The most distinctive residue of this target site is a proline. It sits in a short loop between an alanine and an aspartate, where a binder can meet a rigid, greasy ring right beside a negative charge. The target is a YCII-related domain-containing protein, and the binder is a nanobody, a single antibody domain that usually grips its target with three loops, CDR1 to CDR3.

Target sequence: MAVFAVTYVYAPDPARLDAFRPEHRAFLGALHDAGSVVVSGPLPAADGVGGALLIVEAPDADAAAALLDDDPFRREGLVAERVVRAWVPVIGSLGR

Starting nanobody: EVQLVESGGGLVQAGGSLRLSCVASGIDVRTSLMAWYRQPPGNERDWVATIYKPYTSYADSVKGRFTVSRDNAKNTLYLQMNSLEPEDTATYYCWDIRRRIWGQGTLVTVSS

Predicted structure:
Amino acid sequence: MAVFAVTYVYAPDPARLDAFRPEHRAFLGALHDAGSVVVSGPLPAADGVGGALLIVEAPDADAAAALLDDDPFRREGLVAERVVRAWVPVIGSLGR
Amino acid sequence: EVQLVESGGGLVQAGGSLRLSCVASGIDVRTSLMAWYRQPPGNERDWVATIYKPYTSYADSVKGRFTVSRDNAKNTLYLQMNSLEPEDTATYYCWDIRRRIWGQGTLVTVSS
């Protein structure tokens, strides 16, 4: 198992982001309860565009992406960009 | 090489309308994350509007008066500005968010 930093850039549609956010958070909450999402949180908006950082545990990058493919935000076209990068924590802890 | 060229600025009376254009080269506006900013005289650049595919977002100060759009065939971004106020006086810039590229700007002056 490896750790991945996944970043989102959201579509600039704050009304629809707000409307689907409860379902999105329930989706990530379920992955967190299963141990797949270690931590998740919003990146503050810039240029009228919000984002997120997710720390995900998976066997490889493709598996990390697949875990997140059913996100209601992605289903609704609200994720303008998703980047998955392998990450090795060296200093500090994720509180697991 | 990415270039953004704004045009359509000028002098307009309060309550009037203008449409700004931003012609892009080196990118495809159809799939780009693009924004309009403005810089009032003596102030910093302020975010105005953002567009990505069919999605748009606006600063509170321009909602209902300004509309961002694009023409994919001309690779051009537009800002339709209606009900202009003297406070809208600024140099307007288009901005490629991902590449962090500004155009040169176009001046809009709104007289009372």

Residues are numbered sequentially along each chain as shown, not by an antibody scheme. The proline is the target's P12, flanked by A11 and D13. Each mutant is compared with the parent, meaning the best design so far. All structures and outcomes here are computed, and no experiment has tested them, so whether any of these designs really binds is unknown.

## L33I, Y52L and R98Y

The first mutant changes one residue in each binder loop: L33 in CDR1, Y52 in CDR2 and R98 in CDR3. The parent has no modelled pose reliable enough to say what these residues touch. Is binding to the target higher or lower after the three substitutions?

Prediction: lower. The parent stays. The mutant has no trustworthy pose either, so contacts can't explain the drop. Together the substitutions remove an aromatic ring at 52 and a positive charge at 98, but no single one can be blamed.

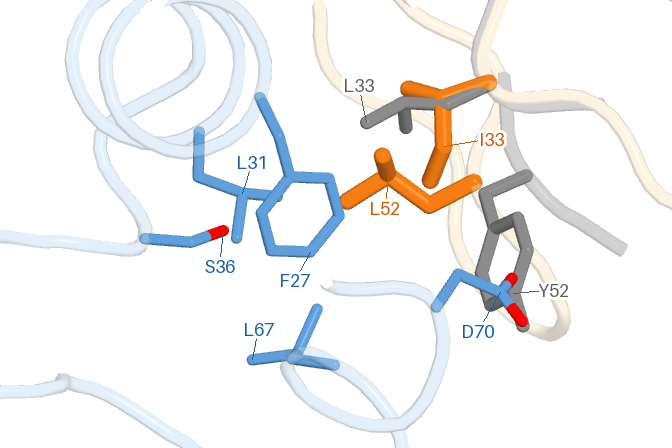
Close-up of Y52L and L33I, with the old side chains gray, the new ones orange and target residues including F27, L31 and L67 blue; the old binder is laid onto the new pose. These views use one predicted model apiece and draw its polar contacts as dashes; the discussion ignores those that don't recur across predictions.

## Y52E, Y55R and I97S

Two CDR2 tyrosines become charged, one negative and one positive, while I97 in CDR3 becomes a small polar serine. The old contacts are still unknown. How should this mutant be ranked against the parent in binding the target?

Prediction: below it. The parent is kept. Again no pose can be relied on. The set trades two aromatic rings and a greasy side chain for polar groups, which may cost contact with a partly greasy surface, though the model can't show where.

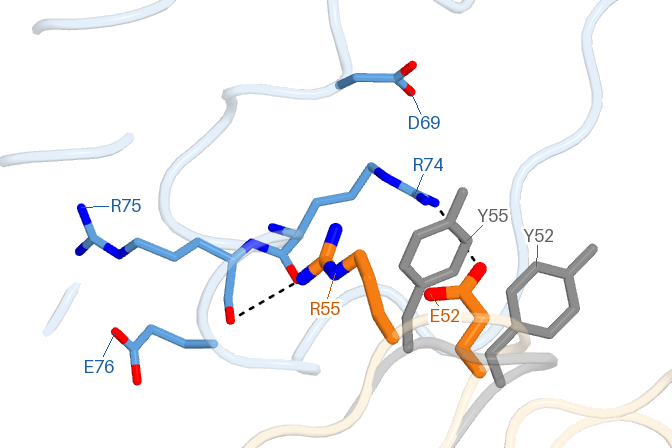
Close-up of Y55R and Y52E near target residues D69, R74, R75 and E76, with the old binder laid onto the new pose.

## Y52F, Y55D and I97L

This mutant is gentler at two positions. Y52F keeps the ring and loses only the hydroxyl, and I97L swaps one greasy side chain for another. Y55D is the drastic change, from an aromatic ring to a short acid. What the old residues touch remains unclear. Where does the mutant land relative to the parent?

Prediction: below it. Nothing is carried forward. With no dependable pose, the cause stays open, although Y55D is the largest change in chemistry.

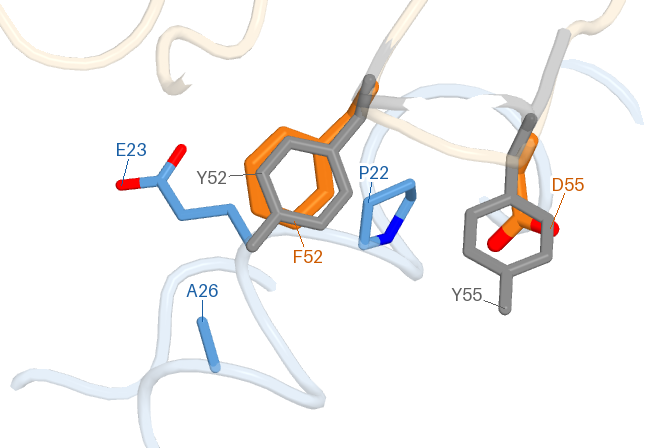
Close-up of Y55D and Y52F near target residues P22, E23 and A26, with the old binder laid onto the new pose.

## Y52F, Y55R and T56S

All three substitutions fall in CDR2. Y52 loses its hydroxyl, Y55 becomes a long positive arginine, and T56 loses a methyl group. The parent's contacts are still unresolved. Does predicted binding go up or down?

Prediction: down. The parent stands. There is still no clear view of the interface, and the three effects can't be separated.

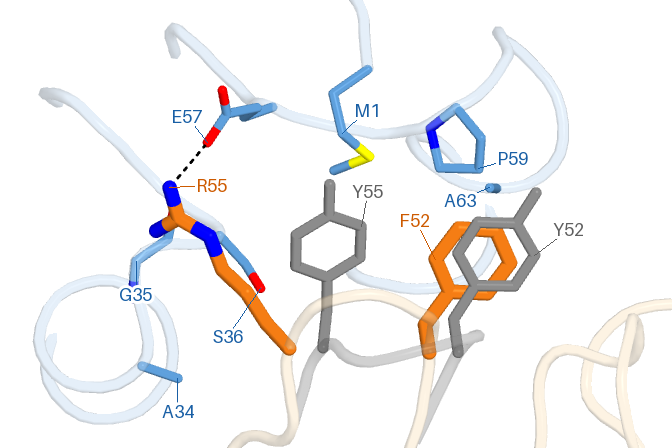
Close-up of Y55R and Y52F near target residues M1, S36, E57 and P59, with the old binder laid onto the new pose.

## Y52S and R98Q

Y52 in CDR2 shrinks to serine, and R98 in CDR3 becomes glutamine, which is polar but uncharged. Neither old residue has a contact that can be named with confidence. How does this mutant rank against the parent?

Prediction: below it. The parent is unchanged. The pair loses both a ring and a positive charge. Either could matter, and the model offers no contacts to decide between them.

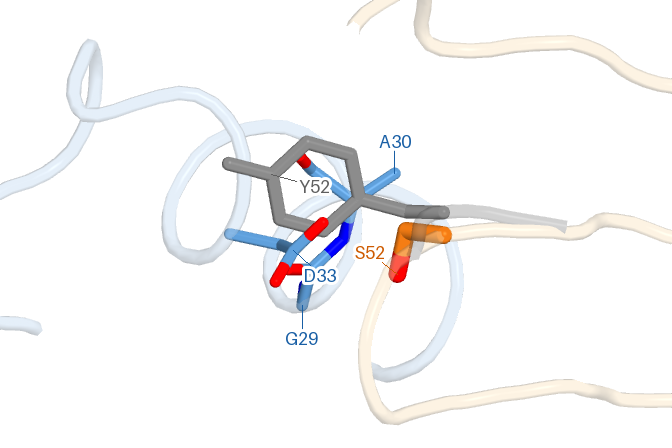
Close-up of Y52S near target residues G29, A30 and D33, with the old binder laid onto the new pose.

## Y52W

Now position 52 changes alone, from tyrosine to the larger, greasier tryptophan. The old tyrosine's contacts are unknown. Where does the mutant land relative to the parent?

Prediction: above it. Y52W becomes the new parent, and the interface comes into view: W52 rests against A11, P12 and A80 of the target. A likely reason is that a broad aromatic surface suits this greasy patch of proline and alanines.

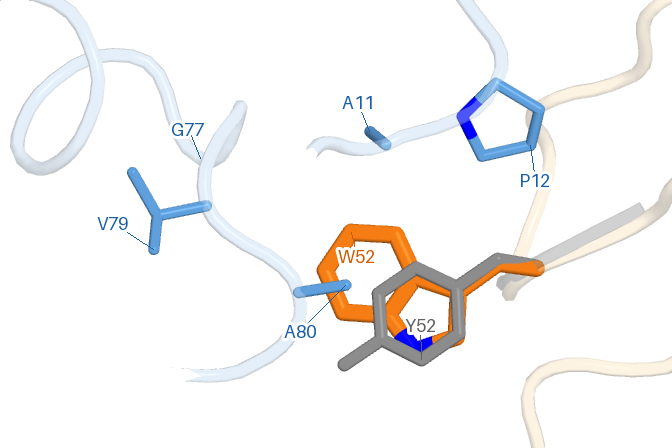
Close-up of Y52W beside target residues A11, P12, G77, V79 and A80.

## Y55W and I97T

In the parent, Y55 of CDR2 lies against A11, P12 and D13 and hydrogen-bonds to R16, while I97 of CDR3 leans on D47. The substitutions put a bulkier ring at 55 and a smaller, more polar side chain at 97. Is predicted binding higher or lower?

Prediction: much lower. The parent stays, and the mutant has no reliable pose. Tryptophan lacks tyrosine's hydroxyl, which may matter at 55, but I97T could share the blame.

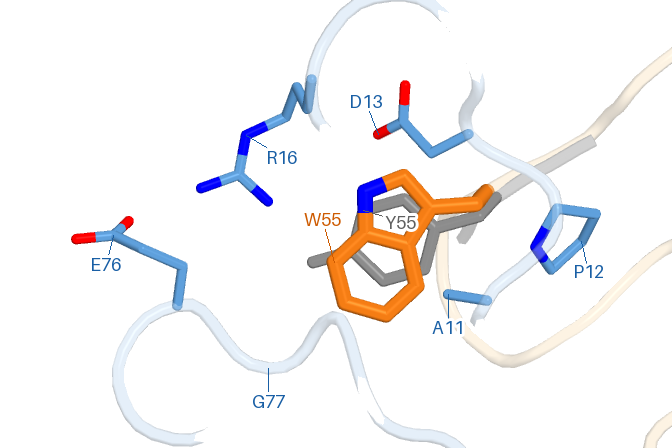
Close-up of Y55W near target residues A11, P12, D13, R16, E76 and G77.

## T50N, S57K and R98A

T50 and S57, both in CDR2, each touch P12. Their side chains also hydrogen-bond to the target's backbone, T50 at D47 and S57 at G48. In CDR3, R98 forms a salt bridge with E81. The mutant alters all three. How should it be ranked against the parent?

Prediction: far below it. The parent remains. No confident contacts survive to be read. Losing the positive charge opposite E81 is one plausible cost, but the other two substitutions also disturb contacting residues.

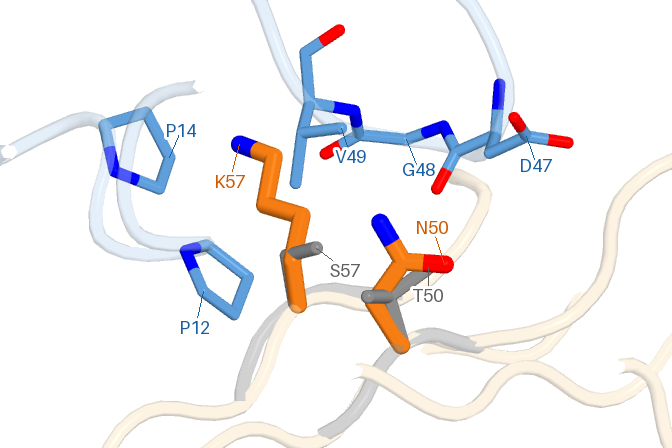
Close-up of T50N and S57K near target residues P12, P14, D47, G48 and V49, with the mutant laid onto the earlier design's pose.

## W52M, T56L and W95R

W52 covers A11, P12 and A80. T56, also in CDR2, pairs with P12 backbone to backbone, and W95 in CDR3 hydrogen-bonds to D47. They become methionine, leucine and arginine. Where does this mutant land relative to the parent?

Prediction: far below it. Nothing carries over. The model no longer gives a trustworthy pose. Methionine is greasy but has no ring, so lost aromatic surface at 52 may contribute, alongside the changes at 56 and 95.

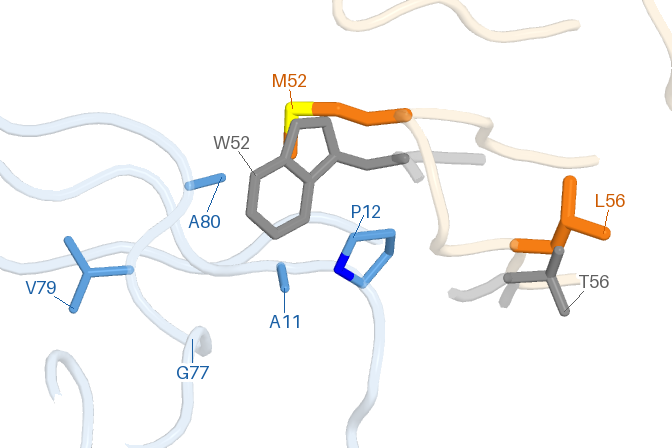
Close-up of W52M and T56L near target residues A11, P12, G77, V79 and A80.

## S57N and R98K

S57 touches P12 and hydrogen-bonds to the backbone of G48. R98 lies against E81 in a salt bridge. The substitutions lengthen the polar side chain at 57 and exchange one positive residue for another at 98. Does predicted binding rise or fall?

Prediction: it rises, by a large margin. Both substitutions enter the new parent. N57 keeps P12 and the G48 hydrogen bond and also reaches P14. K98 still lies against E81, though the salt bridge is no longer modelled. The extra reach of asparagine is a plausible source of the gain, but the pair was never split.

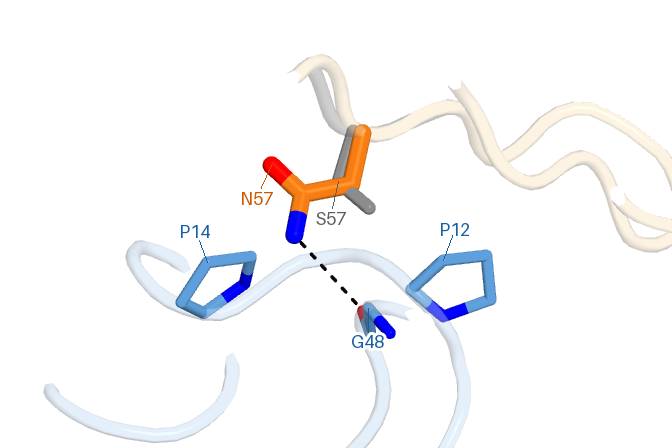
Close-up of S57N near target residues P12, P14 and G48.

## W52Y and K53G

W52 still covers A11, P12 and A80. Its neighbor K53 has no steady contact with the target. The mutant restores tyrosine at 52 and puts glycine at 53. How does it rank against the parent?

Prediction: far below it. The parent holds. Y52 touches the same three target residues, and G53 touches none, so the listed contacts don't explain the size of the fall. Glycine may make the loop more flexible, but that is only a guess.

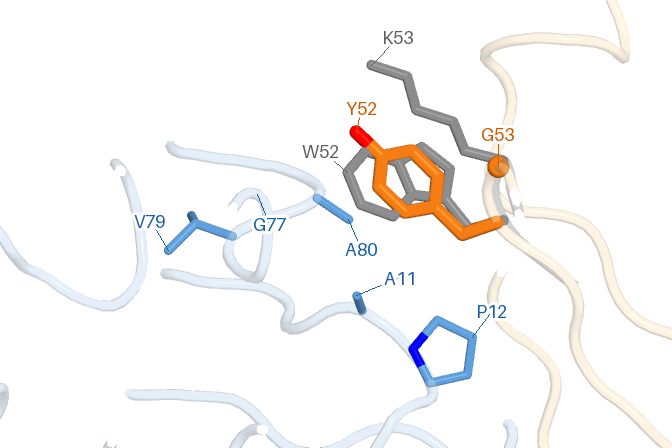
Close-up of W52Y and K53G near target residues A11, P12, G77, V79 and A80.

## L33I, W52F and W95L

L33 in CDR1 touches P12, W52 covers A11, P12 and A80, and W95 hydrogen-bonds to D47. Each is replaced by another greasy residue, and only position 52 keeps a ring. Where does the mutant fall relative to the parent?

Prediction: far below it. The parent is retained, and the mutant's pose is too uncertain to read. Leucine can't make a side-chain hydrogen bond, so the link from W95 to D47 is a likely loss, though not necessarily the only one.

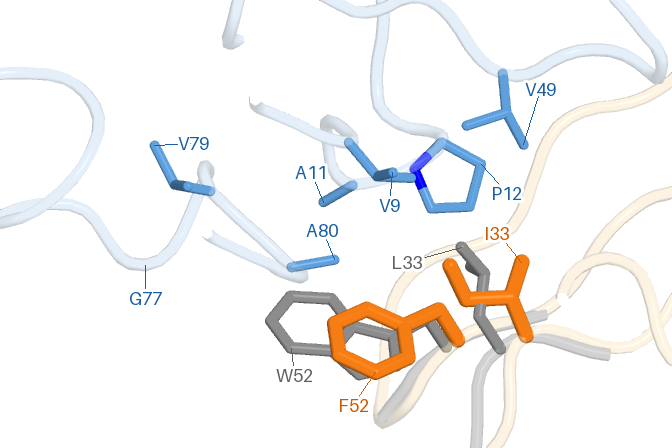
Close-up of W52F and L33I near target residues V9, A11, P12, V49 and A80.

## I51L, W52M and I97Y

I51 in CDR2 only grazes P12. W52 covers A11, P12 and A80, and I97 rests on D47. The mutant reshapes I51, removes the ring at 52 and adds one at 97. Is predicted binding higher or lower?

Prediction: much lower. The parent stays. No contact can be assigned with confidence. Methionine's missing aromatic surface is again a reasonable suspect, but three changes came together.

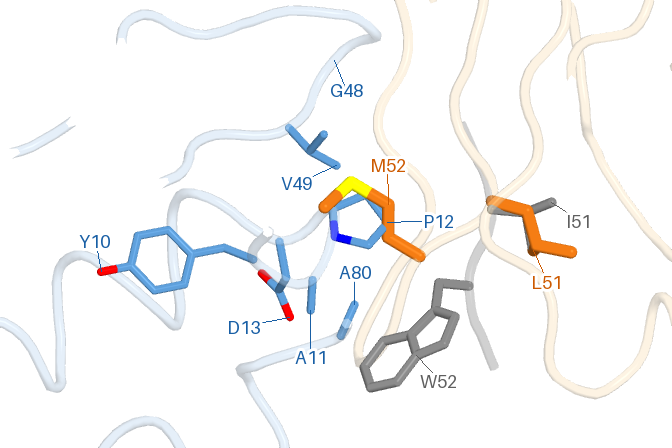
Close-up of W52M and I51L near target residues Y10, A11, P12, V49 and A80, with the mutant laid onto the earlier design's pose.

## W52Y

Here the tyrosine returns by itself. The parent's W52 lies over A11, P12 and A80. How should the W52Y mutant be ranked against the parent?

Prediction: below it, though not by the large margin seen when K53G came along. W52 stays. Y52 keeps all three neighbors, but L33 loses its contact with P12. The smaller ring probably covers the greasy patch less fully.

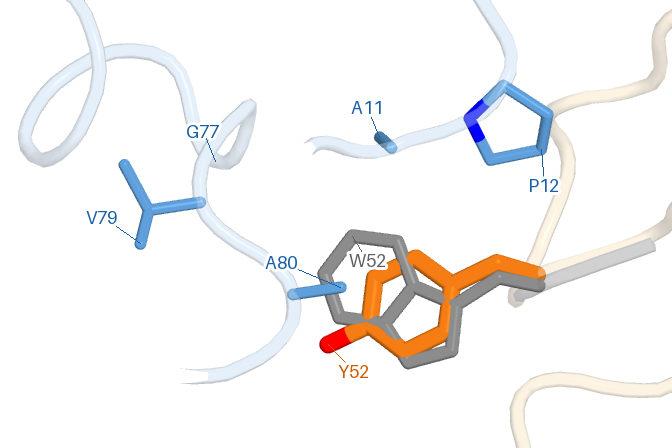
Close-up of W52Y near target residues A11, P12, G77, V79 and A80.

## L33M, T56V and K98E

L33 touches P12, T56 makes only slight contact with it, and K98 lies against E81. The substitutions bring a flexible greasy chain, a loss of polarity and a reversed charge. Where does this mutant land?

Prediction: far below the parent, which is kept. The new pose is unreliable. Placing a glutamate near the target's E81 would be expected to cause repulsion, which makes K98E a suspect but not a proven culprit.

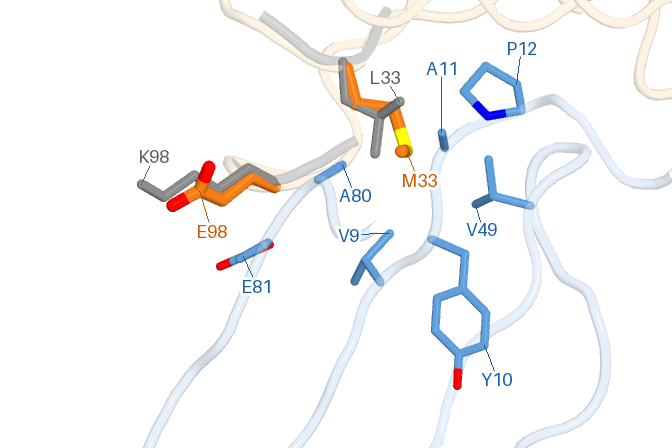
Close-up of L33M and K98E near target residues V9, P12, V49, A80 and E81, with the mutant laid onto the earlier design's pose.

## L33S, Y55E and T56I

L33 touches P12, Y55 lies against A11, P12, D13 and L78, and T56 grazes P12. They become a small polar residue, an acid and a greasy branched one. Does predicted binding go up or down?

Prediction: down, by a wide margin. The parent survives. Nothing in the new pose can be trusted. Y55E swaps a ring for a negative charge close to D13, an unfavorable pairing on paper, but L33S may hurt too.

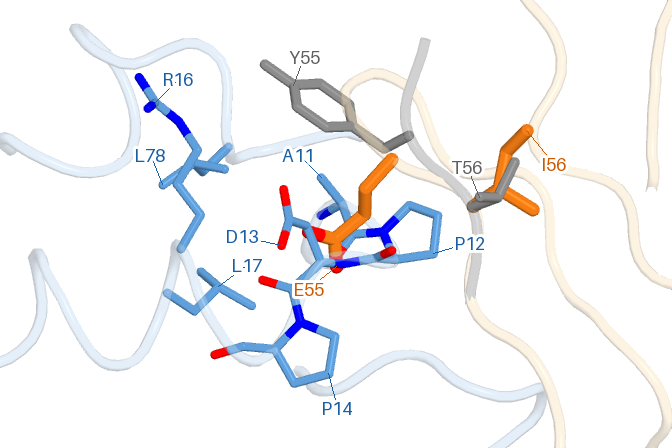
Close-up of Y55E and T56I near target residues A11, P12, D13, R16 and L78, with the mutant laid onto the earlier design's pose.

## N57Q

N57 touches P12 and P14, and its side chain hydrogen-bonds to the backbone of G48. Glutamine carries the same polar group on a longer chain. How does this single substitution rank against the parent?

Prediction: far below it. N57 stays. Q57 still touches both prolines, but the G48 hydrogen bond disappears, as does L33's contact with P12. The extra length probably places the polar group poorly.

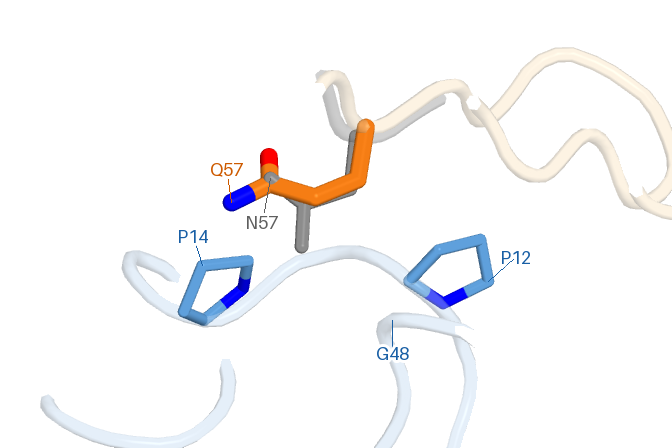
Close-up of N57Q near target residues P12, P14 and G48.

## L33M, M34L and P54K

L33 touches P12. Its CDR1 neighbor M34 and P54 in CDR2 have no steady target contact. Where does the mutant land relative to the parent?

Prediction: above it. All three substitutions join the new parent. M33 now lies against V9 and V49, Y55 hydrogen-bonds to the backbone of G77, and N57 gains a backbone-to-backbone bond with P12. K98 loses its contact with E81. Methionine's long, greasy chain suits the two valines, but the gain belongs to the set.

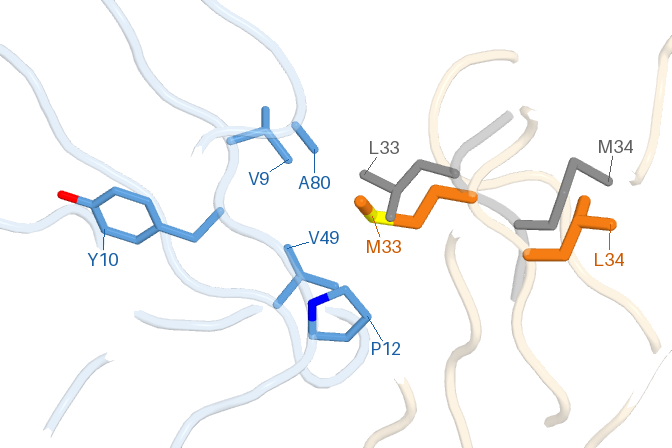
Close-up of L33M and M34L near target residues V9, Y10, P12, V49 and A80.

## T56I

T56 pairs with P12 through a backbone-to-backbone hydrogen bond. Isoleucine is bulkier and lacks the hydroxyl. Is predicted binding higher or lower?

Prediction: neither; essentially the same. T56 is kept. I56 only brushes P12 and loses the backbone bond, while Y55 gains a hydrogen bond to the backbone of E76. That exchange may explain the balance.

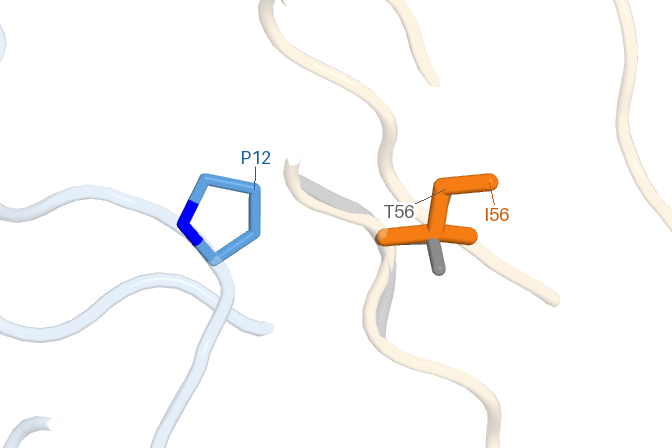
Close-up of T56I near target residue P12.

## The final design

The overall best is the L33M, M34L and P54K mutant, which also carries Y52W, S57N and R98K. It is predicted to bind far better than the starting nanobody, with moderate confidence in its modelled interface.

Final nanobody: EVQLVESGGGLVQAGGSLRLSCVASGIDVRTSMLAWYRQPPGNERDWVATIWKKYTNYADSVKGRFTVSRDNAKNTLYLQMNSLEPEDTATYYCWDIKRRIWGQGTLVTVSS

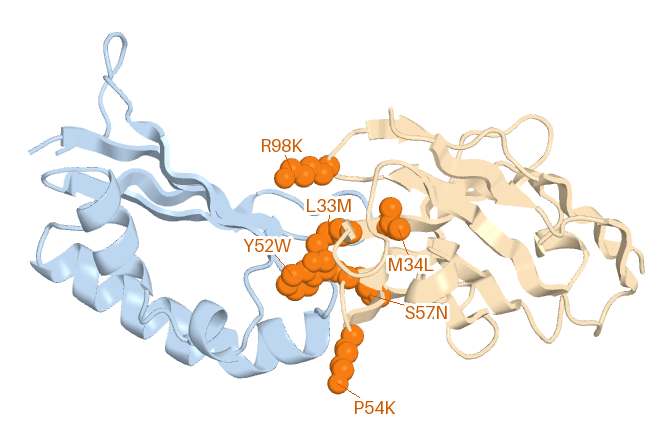
The whole final complex, with the target pale blue, the binder pale orange and the side chains that differ from the start shown as orange spheres.

## What this target wants from a binder

The predictions favor a CDR2 built around the target's P12. Position 52 wants a large aromatic: tryptophan outranks tyrosine in both direct comparisons, and every set with a smaller or ringless residue there ranks lower. Position 55 favors tyrosine, which combines a ring with a hydroxyl. Tryptophan, arginine and acids there all appear in losing sets, though never alone.

Position 57 wants a compact polar side chain that reaches the backbone of G48. Asparagine serves well, and glutamine alone is costly. Position 56 seems more forgiving, since isoleucine is level with threonine in the final design.

Around D47, the predictions favor keeping the polar contacts from Y37, W47, T50 and W95, with I97 resting alongside. Sets that change T50, W95 or I97 all lose, but none isolates the residue. At 33, a long greasy side chain such as methionine suits V9 and V49, although L33M also sits in one losing set.

At 98, a positive residue is the cautious choice near E81. Neutral or negative replacements appear only in losing sets, yet the final pose shows no steady contact there, so this lesson is tentative. The main things to avoid are shrinking the ring at 52, adding negative charge near D13 or E81, and lengthening the side chain at 57 beyond asparagine.